# Designing an antibody Fv against a Roseobacteraceae head-tail adaptor

The target is the head-tail adaptor from Roseobacteraceae: MTAPRLNRKLVLERKTELPDGAGGRSEGWQEVGTLWGEMTPRAGREVQGEGGALTRSGVRIIVRAAPAGSLARPRVQDRFASGTRRFEILAVQEEGPAARYLICTAEERASA

The starting Fv, numbered sequentially along each chain: VH: EVQLVQSGAEVKKPGSSVKVSCKASGGIFRNFGFSWVRQAPGQGLEWMGGINLLFGTINYAQKFQGRVTITADESTSTAYMELSSLRSEDTAVYYCARVRDLQGDWGADSWGQGTLVTVSS VL: NFMLTQPHSVSESPGKTVTISCTRSSGSIGEMNVYWYQQRPGSAPTTVIYRDDKRASGVPDRFSGSIDSSSNSASLTISGLKTEDEADYYCQSGDISLEIAVFGGGTKLTVL

Structure prediction before any mutation:
């Protein structure tokens, strides 16, 4: 079985909640750490919106599996960052019965 | 709050072995990696190898392959480096360092105090 | 394998700014994270910069790190130099394919 090519540098980020000083809460992104992954594009889907069609980019990201329960293990709602690009994780699956890798289904989001 | 406390200085004869310990406090030991870096007198830092406890991997610099063994004991939160077939040029300060990132670059966020190993006949 | 090349020494007056370079011989400097370590005489190293440009806890903001893809180098910049900044400085990166660390040769900073 051919191992994935984990040659893309990615930073795993996770949302945290912080008090906003007005009795509410705000969210910030915290860096969990660097992982290397294989990124393969998926066919884009158009989403109809006001003012015309919008294009969403899907990607498949494979990383080495951190142990179950580890804070370093990617989760749904985490994101990967690559330079200025951001990829929200929508689903996470283990690869095969040995669970050596995780397959993350992600979508690119617009910066800032 | 992270502390790495290394074993004391050693004087060794050529051909023998040395095993240096590095006891870590702060954080969950098995979530980290540990590097071993040495520095000969008047020289720069030289990476010897490391253990990534999170992913269960061990890597050695080619120069030390076959002479160095890196291990860890989770129950005592202690990493070890053993260097065999010692030569006079192995005289150096040996540092352990805790690895900052999850994978692959061995970048340190904390350093031990160093252990002087002197190899002399 | 690649090498990281640093100047052997640099010097500058208190209050001024110094930049220490770290040039990668082959492959791209941006492929892996770059770290900077400070070592005062007789002391263990301490981490100053991690992940290219992030200051470690307790490091003054006059220390900064950067990456220059066009020269294939990383830089440590110290502004407002103080006499306590006199130390050896090492850059470090990794080789993802071999999963090893690579250190620069170190730079002695003298504050005159």
């Amino acid at each position: 079985m051919t191992a994935p090519r984990l040659n893309r540098k990615l930073v795993l980020e996770r949302k945290t909640e912080l008090p906003d000083g007005a009795g509410g809460r705000s969210e910030g992104w915290q860096e969990v750490g660097t992982l290397w992954g294989e990124m393969t594009p998926r066919a884009g889907r158009e989403v109809q919106g006001e003012g015309g069609a919008l294009t969403r980019s899907g990607v498949r990201i494979i990383v080495r599996a951190a142990p179950a329960g580890s804070l370093a293990r990617p989760r749904v709602q985490d994101r990967f960052a690559s330079g200025t690009r951001r990829f929200e994780i929508l689903a996470v699956q283990e690869e095969g019965p040995a669970a050596r890798y995780l397959i993350c289904t992600a979508e690119e989001r617009a910066s800032a | 709050e992270v502390q790495l406390v290394q074993s004391g200085a050693e004087v060794k004869k050529p051909g023998s072995s040395v095993k240096v310990s590095c006891k870590a406090s702060g954080g969950i030991f098995r979530n980290f990696g540990f590097s071993w870096v040495r520095q000969a007198p008047g020289q720069g830092l030289e990476w010897m190898g490391g253990i990534n406890l999170l992913f269960g991997t061990i890597n050695y610099a080619q120069k030390f392959q076959g002479r160095v063994t890196i291990t860890a004991d989770e129950s005592t939160s202690t990493a070890y480096m053993e260097l065999s077939s010692l030569r006079s040029e192995d005289t150096a300060v040996y540092y352990c360092a805790r690895v900052r990132d999850l994978q692959g670059d061995w970048g340190a966020d904390s350093w031990g105090q160093g252990t002087l190993v002197t190899v002399s006949s | 394998n690649f090498m990281l090349t640093q100047p052997h020494s640099v010097s500058e007056s208190p209050g001024k700014t110094v930049t220490i370079s770290c040039t990668r011989s082959s492959g791209s400097i941006g492929e892996m994270n770059v770290y900077w370590y400070q070592q005062r005489p007789g002391s263990a190293p301490t981490t100053v910069i991690y992940r290219d440009d992030k200051r470690a806890s307790g490091v003054p903001d006059r220390f900064s790190g950067s990456i220059d893809s066009s020269s294939n180098s990383a830089s440590l910049t110290i502004s407002g130099l103080k006499t306590e900044d006199e130390a050896d400085y090492y850059c470090q990166s990794g080789d993802i394919s071999l999963e090893i660390a690579v250190f620069g040769g170190g730079t002695k900073l003298t504050v005159l």

Every structure and binding effect described here is computed, not measured.

## Light CDR-L1 and the target's N-terminal stretch

The first design makes the replacement light N33S, at an asparagine that hydrogen bonds to target K9 and T34. Against the reference, meaning the best design so far and here the starting Fv, the variant loses heavily on predicted affinity. It cannot be placed on the target with confidence. The shorter serine may give up hydrogen bonds that this version of the loop relies on.

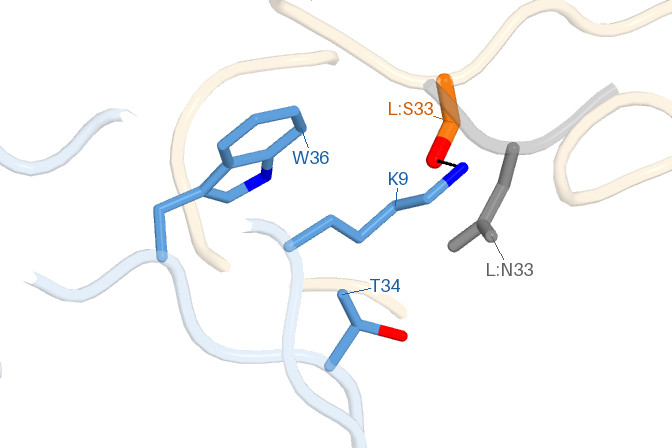
Light N33S beside target K9, T34 and W36, with the old side chain gray, the new one orange and target residues blue. These views use one predicted model apiece and draw its polar contacts as dashes; the text counts only contacts that most of the models share.

Light I29D replaces an isoleucine that has no consistent contact with the target. The prediction places it above the reference, and it takes over that role. Light D29 forms a salt bridge with target R5, while light E31 gains hydrogen bonds to the backbone of target N7 and K9 and packs against the latter. In exchange, light M32 leaves target W36 and light N33 loses its hydrogen bond to target T34. The new charge pair probably draws the loop onto this basic stretch.

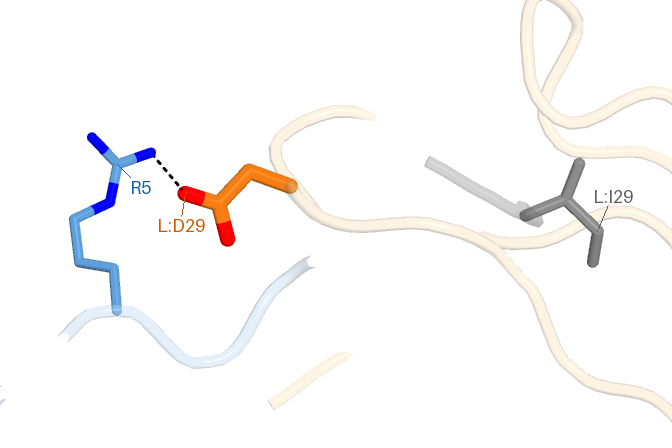
Light I29D near target R5, with the old binder overlaid on the new pose.

Next door, light G30E adds a side chain to a glycine that only grazes target N7. The replacement improves predicted binding and is carried forward with I29D. Light E30 rests against target N7, and light D29 now hydrogen bonds to that asparagine, partly through backbone. A closer fit is the likely benefit, perhaps helped by extra negative charge near the target's basic residues.

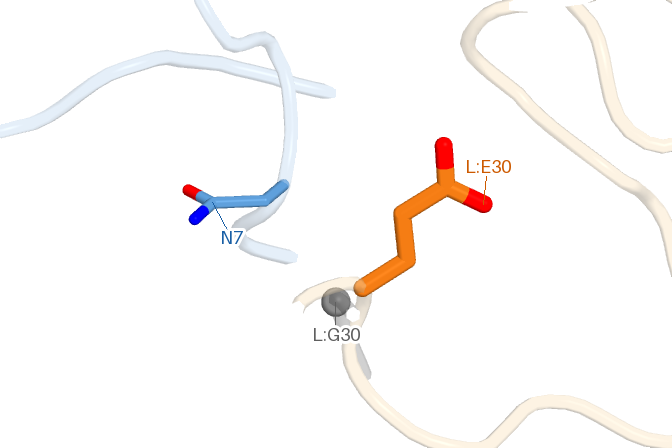
Light G30E beside target N7.

## Light CDR-L3 and heavy CDR-H3 around target W36

Light I96G removes a CDR-L3 side chain that packs against target W36. The variant's computed affinity comes out far behind the reference. Glycine makes only glancing contact with target L6 and W36. The likely cost is lost hydrophobic packing on the tryptophan ring, possibly with a looser loop as well.

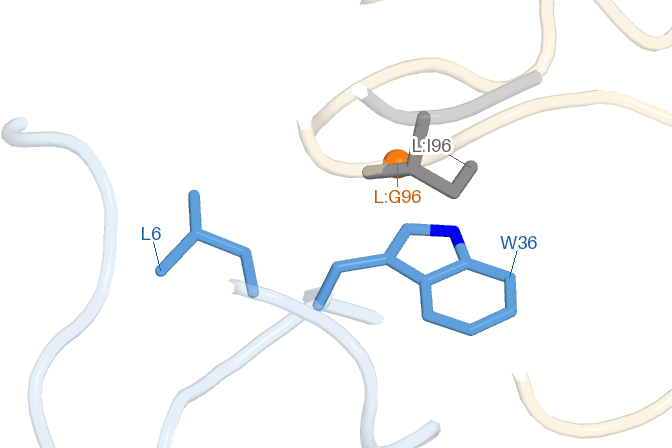
Light I96G with target L6 and W36.

Light I96W swaps the same isoleucine, which sits on target W36, for a large aromatic residue. This variant is predicted to be a much weaker binder than the reference. The new tryptophan touches target L6 and W36, and light N33 picks up packing against target K9, so the contacts alone do not explain the drop. The broad, rigid ring may fit this space poorly.

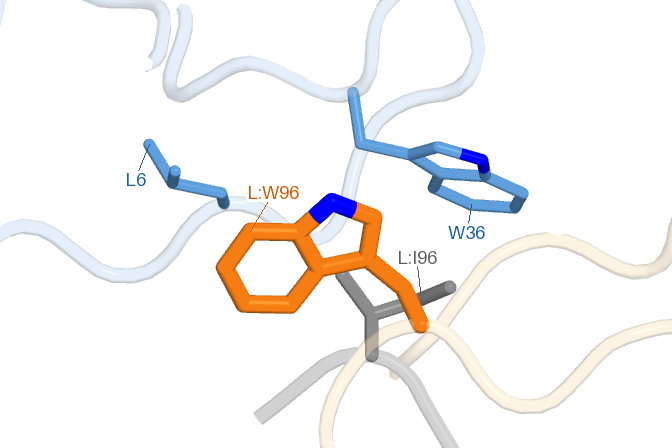
Light I96W with target L6 and W36.

Heavy Q103M changes a CDR-H3 glutamine that lies against target L35 and W36 and hydrogen bonds to the tryptophan's backbone. Against the reference, the variant loses on modelled affinity. Methionine keeps only the packing against target L35. It is similar in length to glutamine but has no amide, which suggests that the polar contact matters here.

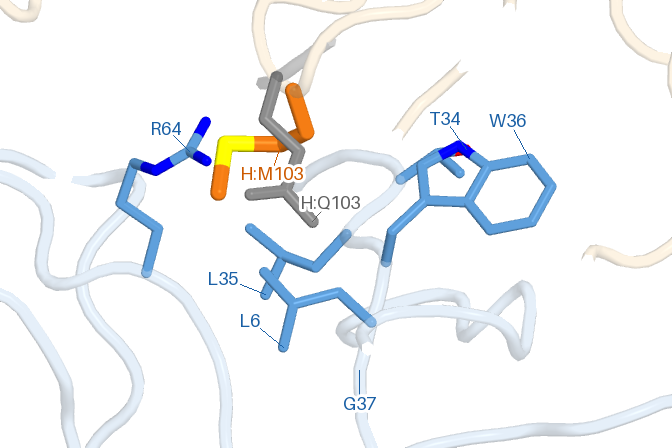
Heavy Q103M among target residues including T34, L35 and W36.

Light I96F puts a phenyl ring in place of the isoleucine resting on target W36. The calculation places it far below the reference. Phenylalanine packs against target L6 and W36, as tryptophan does, again with no lost contact to blame. Taken together, the replacements here suggest a need for a compact, branched hydrophobic side chain, so light I96 stays.

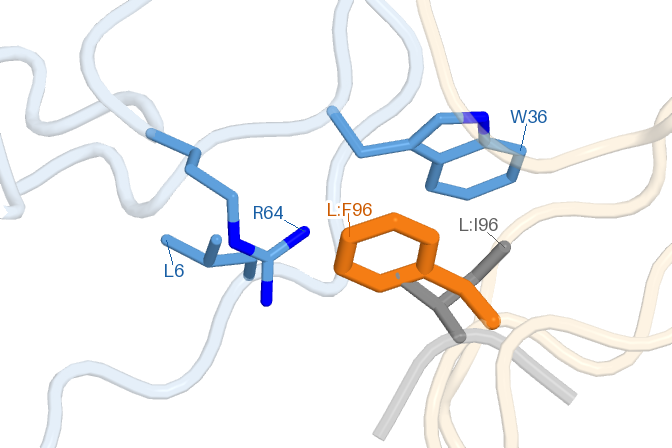
Light I96F with target L6, W36 and R64.

## Light CDR-L1 beside target K9 and W36

The next design applies light N33S to the reference carrying I29D and G30E, where the asparagine packs against target W36. The replacement improves predicted binding and joins the reference. Light S33 contacts target K9 and W36, while heavy F55 gains packing against target L35 and heavy D101 against target T34.

This is the same replacement that fares so badly in the starting Fv. Plausibly, once the acidic residues secure the loop and the asparagine no longer makes its original hydrogen bonds, a smaller side chain lets both chains settle closer. A rejected replacement can be worth retesting after its neighbours change.

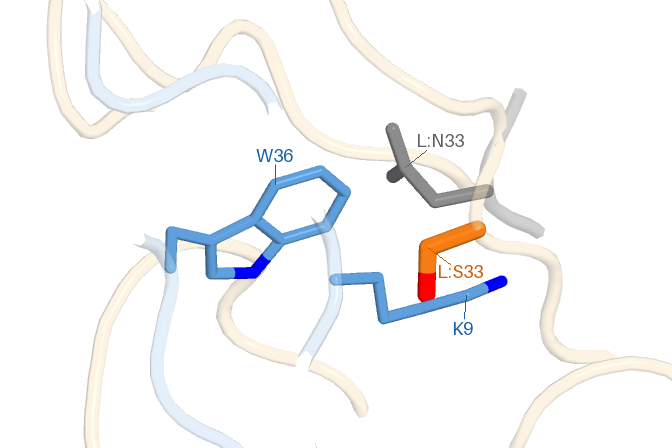
Light N33S beside target K9 and W36.

Light S33G trims the position further, removing the serine side chain that meets target K9 and W36. The variant's expected affinity comes out far behind the reference. Glycine holds no steady contact and the pose shifts, with heavy D101 losing its packing against target T34 and heavy L102 against target V32 and G33. A small side chain seems to provide support or backbone restraint that glycine cannot.

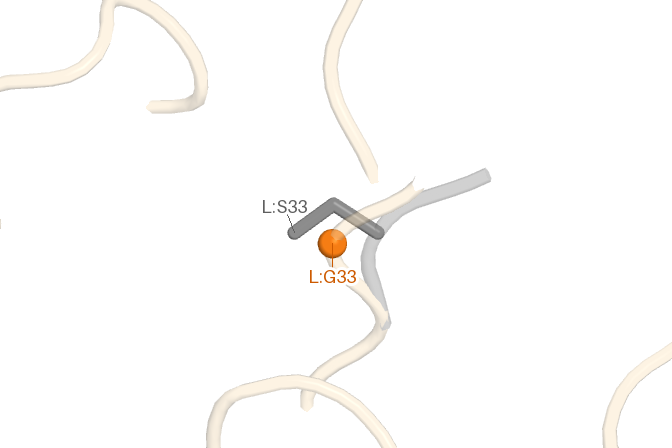
Light S33G, with the old binder overlaid on the new pose and no target residue close enough to draw.

Light M32Q replaces a methionine whose contact is a backbone hydrogen bond with target K9. The variant is predicted to be a far weaker binder than the reference, and no reliable bound arrangement emerges. Glutamine offers the same backbone, so that contact does not readily explain the result. The hydrophobic methionine may help shape the loop.

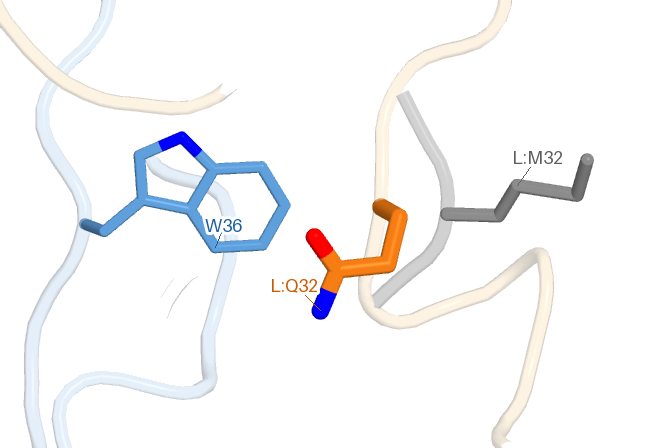
Light M32Q near target W36.

## Heavy CDR-H3 and the strand around target T34

Heavy W106S shrinks a tryptophan that makes no lasting contact with the target. Against the reference, the variant loses on predicted affinity. Serine makes no lasting contact either, but heavy L54 and F55 in CDR-H2 both leave target A72, and heavy F55 also leaves target L35. Light E30 gains packing against target R5. The effect looks indirect, with the tryptophan perhaps bracing the heavy-chain loops.

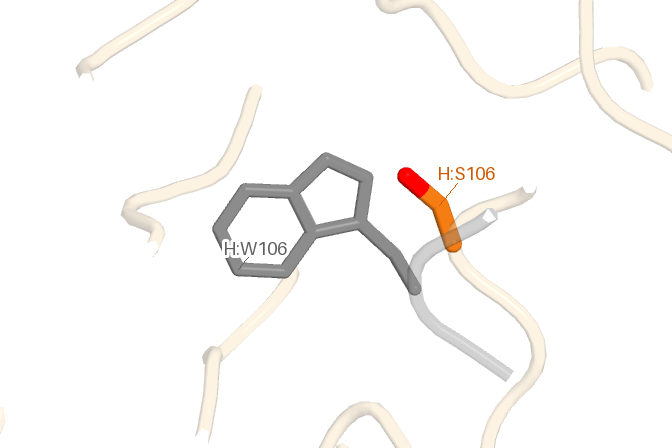
Heavy W106S, with no target residue close enough to draw.

Heavy D101K reverses the charge of an aspartate that hydrogen bonds to target T34 and packs against it. The prediction places it below the reference. Lysine only brushes target V32, G33 and T34. Heavy L102 and Q103 lose hydrogen bonds to the backbone of target T34 and W36, respectively, and heavy F55 leaves target A72.

New packing appears between heavy L54 and target P67, light E30 and target R5, and light R51 and target T34, but it does not compensate. The long, positive side chain probably disturbs the pairing of CDR-H3 with the strand.

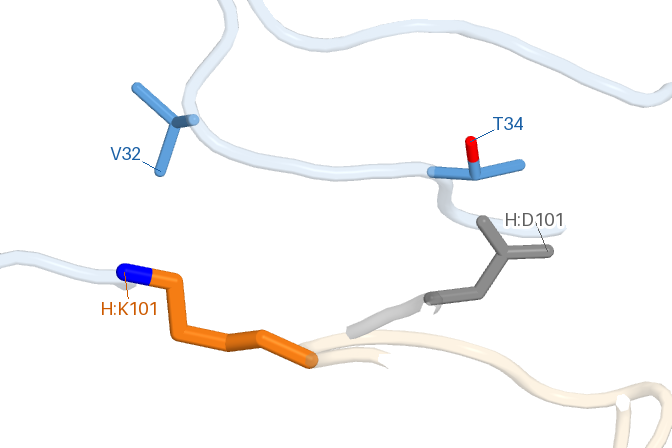
Heavy D101K beside target V32 and T34.

## Light CDR-L1 along target R5 to K9

Light E31Q neutralizes a glutamate that forms a salt bridge with target R8, packs against target R8, K9 and W36, and hydrogen bonds to the backbone of target N7 and K9. The replacement has essentially no effect on predicted binding, and the reference keeps glutamate. Glutamine loses the salt bridge and the packing against target K9 but preserves the hydrogen bonds. Those bonds appear to matter more than the charge.

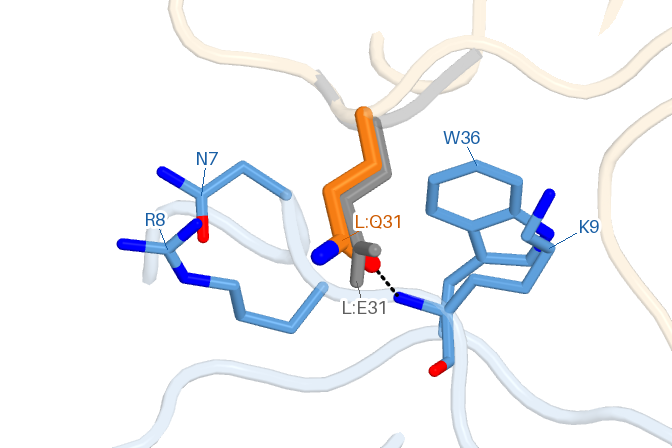
Light E31Q with target N7, R8, K9 and W36.

Light D29I restores the starting isoleucine in place of an aspartate that pairs with target R5 and both packs against and hydrogen bonds to target N7. The variant's computed affinity comes out far behind the reference. Its position on the target becomes uncertain, which supports the idea that the aspartate anchors the remodelled loop.

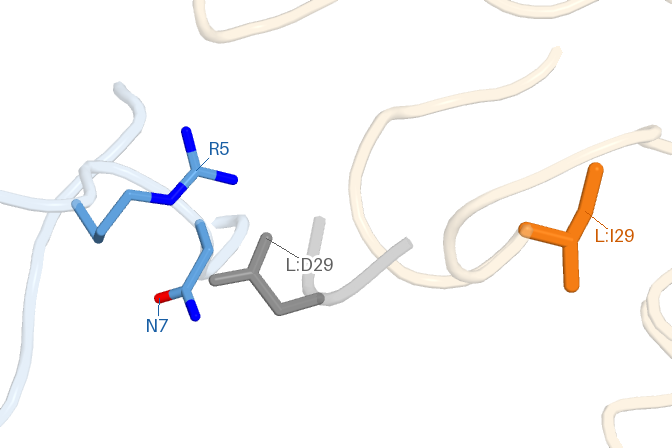
Light D29I near target R5 and N7, with the variant overlaid on the earlier design's pose.

Light E31Y puts an aromatic ring in place of the glutamate that pairs with target R8 and bonds to the backbone on either side of it. The variant is predicted to be a much weaker binder than the reference. Tyrosine keeps only packing against target K9 and W36. Light D29 also loses its hydrogen bonds to target N7, and heavy Q103 loses its backbone pairing with target T34. Since glutamine is tolerated, bulk and broken hydrogen bonds are likelier causes than lost charge.

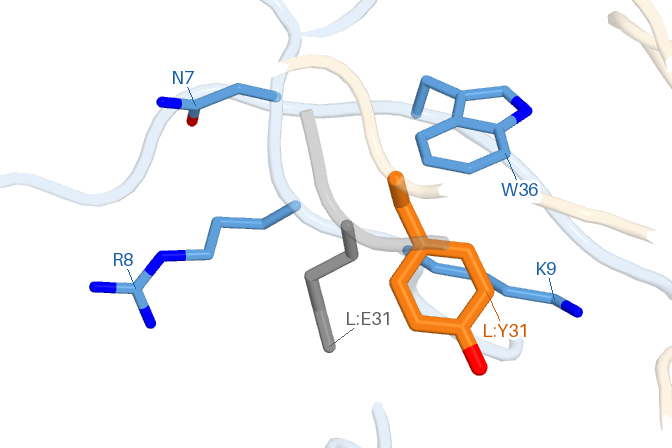
Light E31Y with target N7, R8, K9 and W36.

## The whole interface

The best design carries light I29D, G30E and N33S. It is predicted to bind far better than the starting Fv, with a confidently modelled interface: VH: EVQLVQSGAEVKKPGSSVKVSCKASGGIFRNFGFSWVRQAPGQGLEWMGGINLLFGTINYAQKFQGRVTITADESTSTAYMELSSLRSEDTAVYYCARVRDLQGDWGADSWGQGTLVTVSS VL: NFMLTQPHSVSESPGKTVTISCTRSSGSDEEMSVYWYQQRPGSAPTTVIYRDDKRASGVPDRFSGSIDSSSNSASLTISGLKTEDEADYYCQSGDISLEIAVFGGGTKLTVL

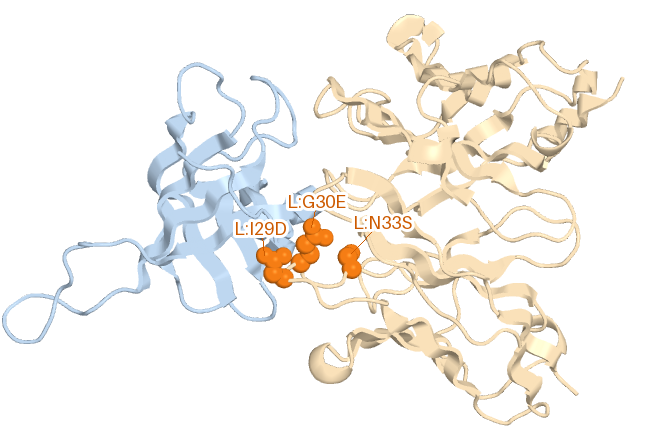
The final complex, with the target pale blue, the binder pale orange and side chains that differ from the start as orange spheres.

The predictions favor a polar, acidic CDR-L1 along target R5 to K9. Light D29 and E30 both form salt bridges with target R5 in the final model, and light position 31 suits glutamate or glutamine, which can bond to the target's backbone. Serine is preferred at light position 33, but only in the loop carrying D29 and E30. Against target W36, the branched light I96 is favored over glycine or an aromatic ring.

On the heavy chain, the models favor polar D101 and Q103 flanking hydrophobic L102 along the strand from target V32 to W36. Heavy L54 and F55 cover a largely nonpolar patch around target A72, while light R51, D52 and E99 pair with target E31, K9 and R64, respectively. Those positions and heavy L102 remain untested by replacement.

The predictions argue against glycine at light position 33, tyrosine at light position 31, and trading CDR-H3's hydrogen bonds for hydrophobicity or positive charge. They also favor keeping light M32 and heavy W106, whose side chains seem to matter more than their direct contacts suggest.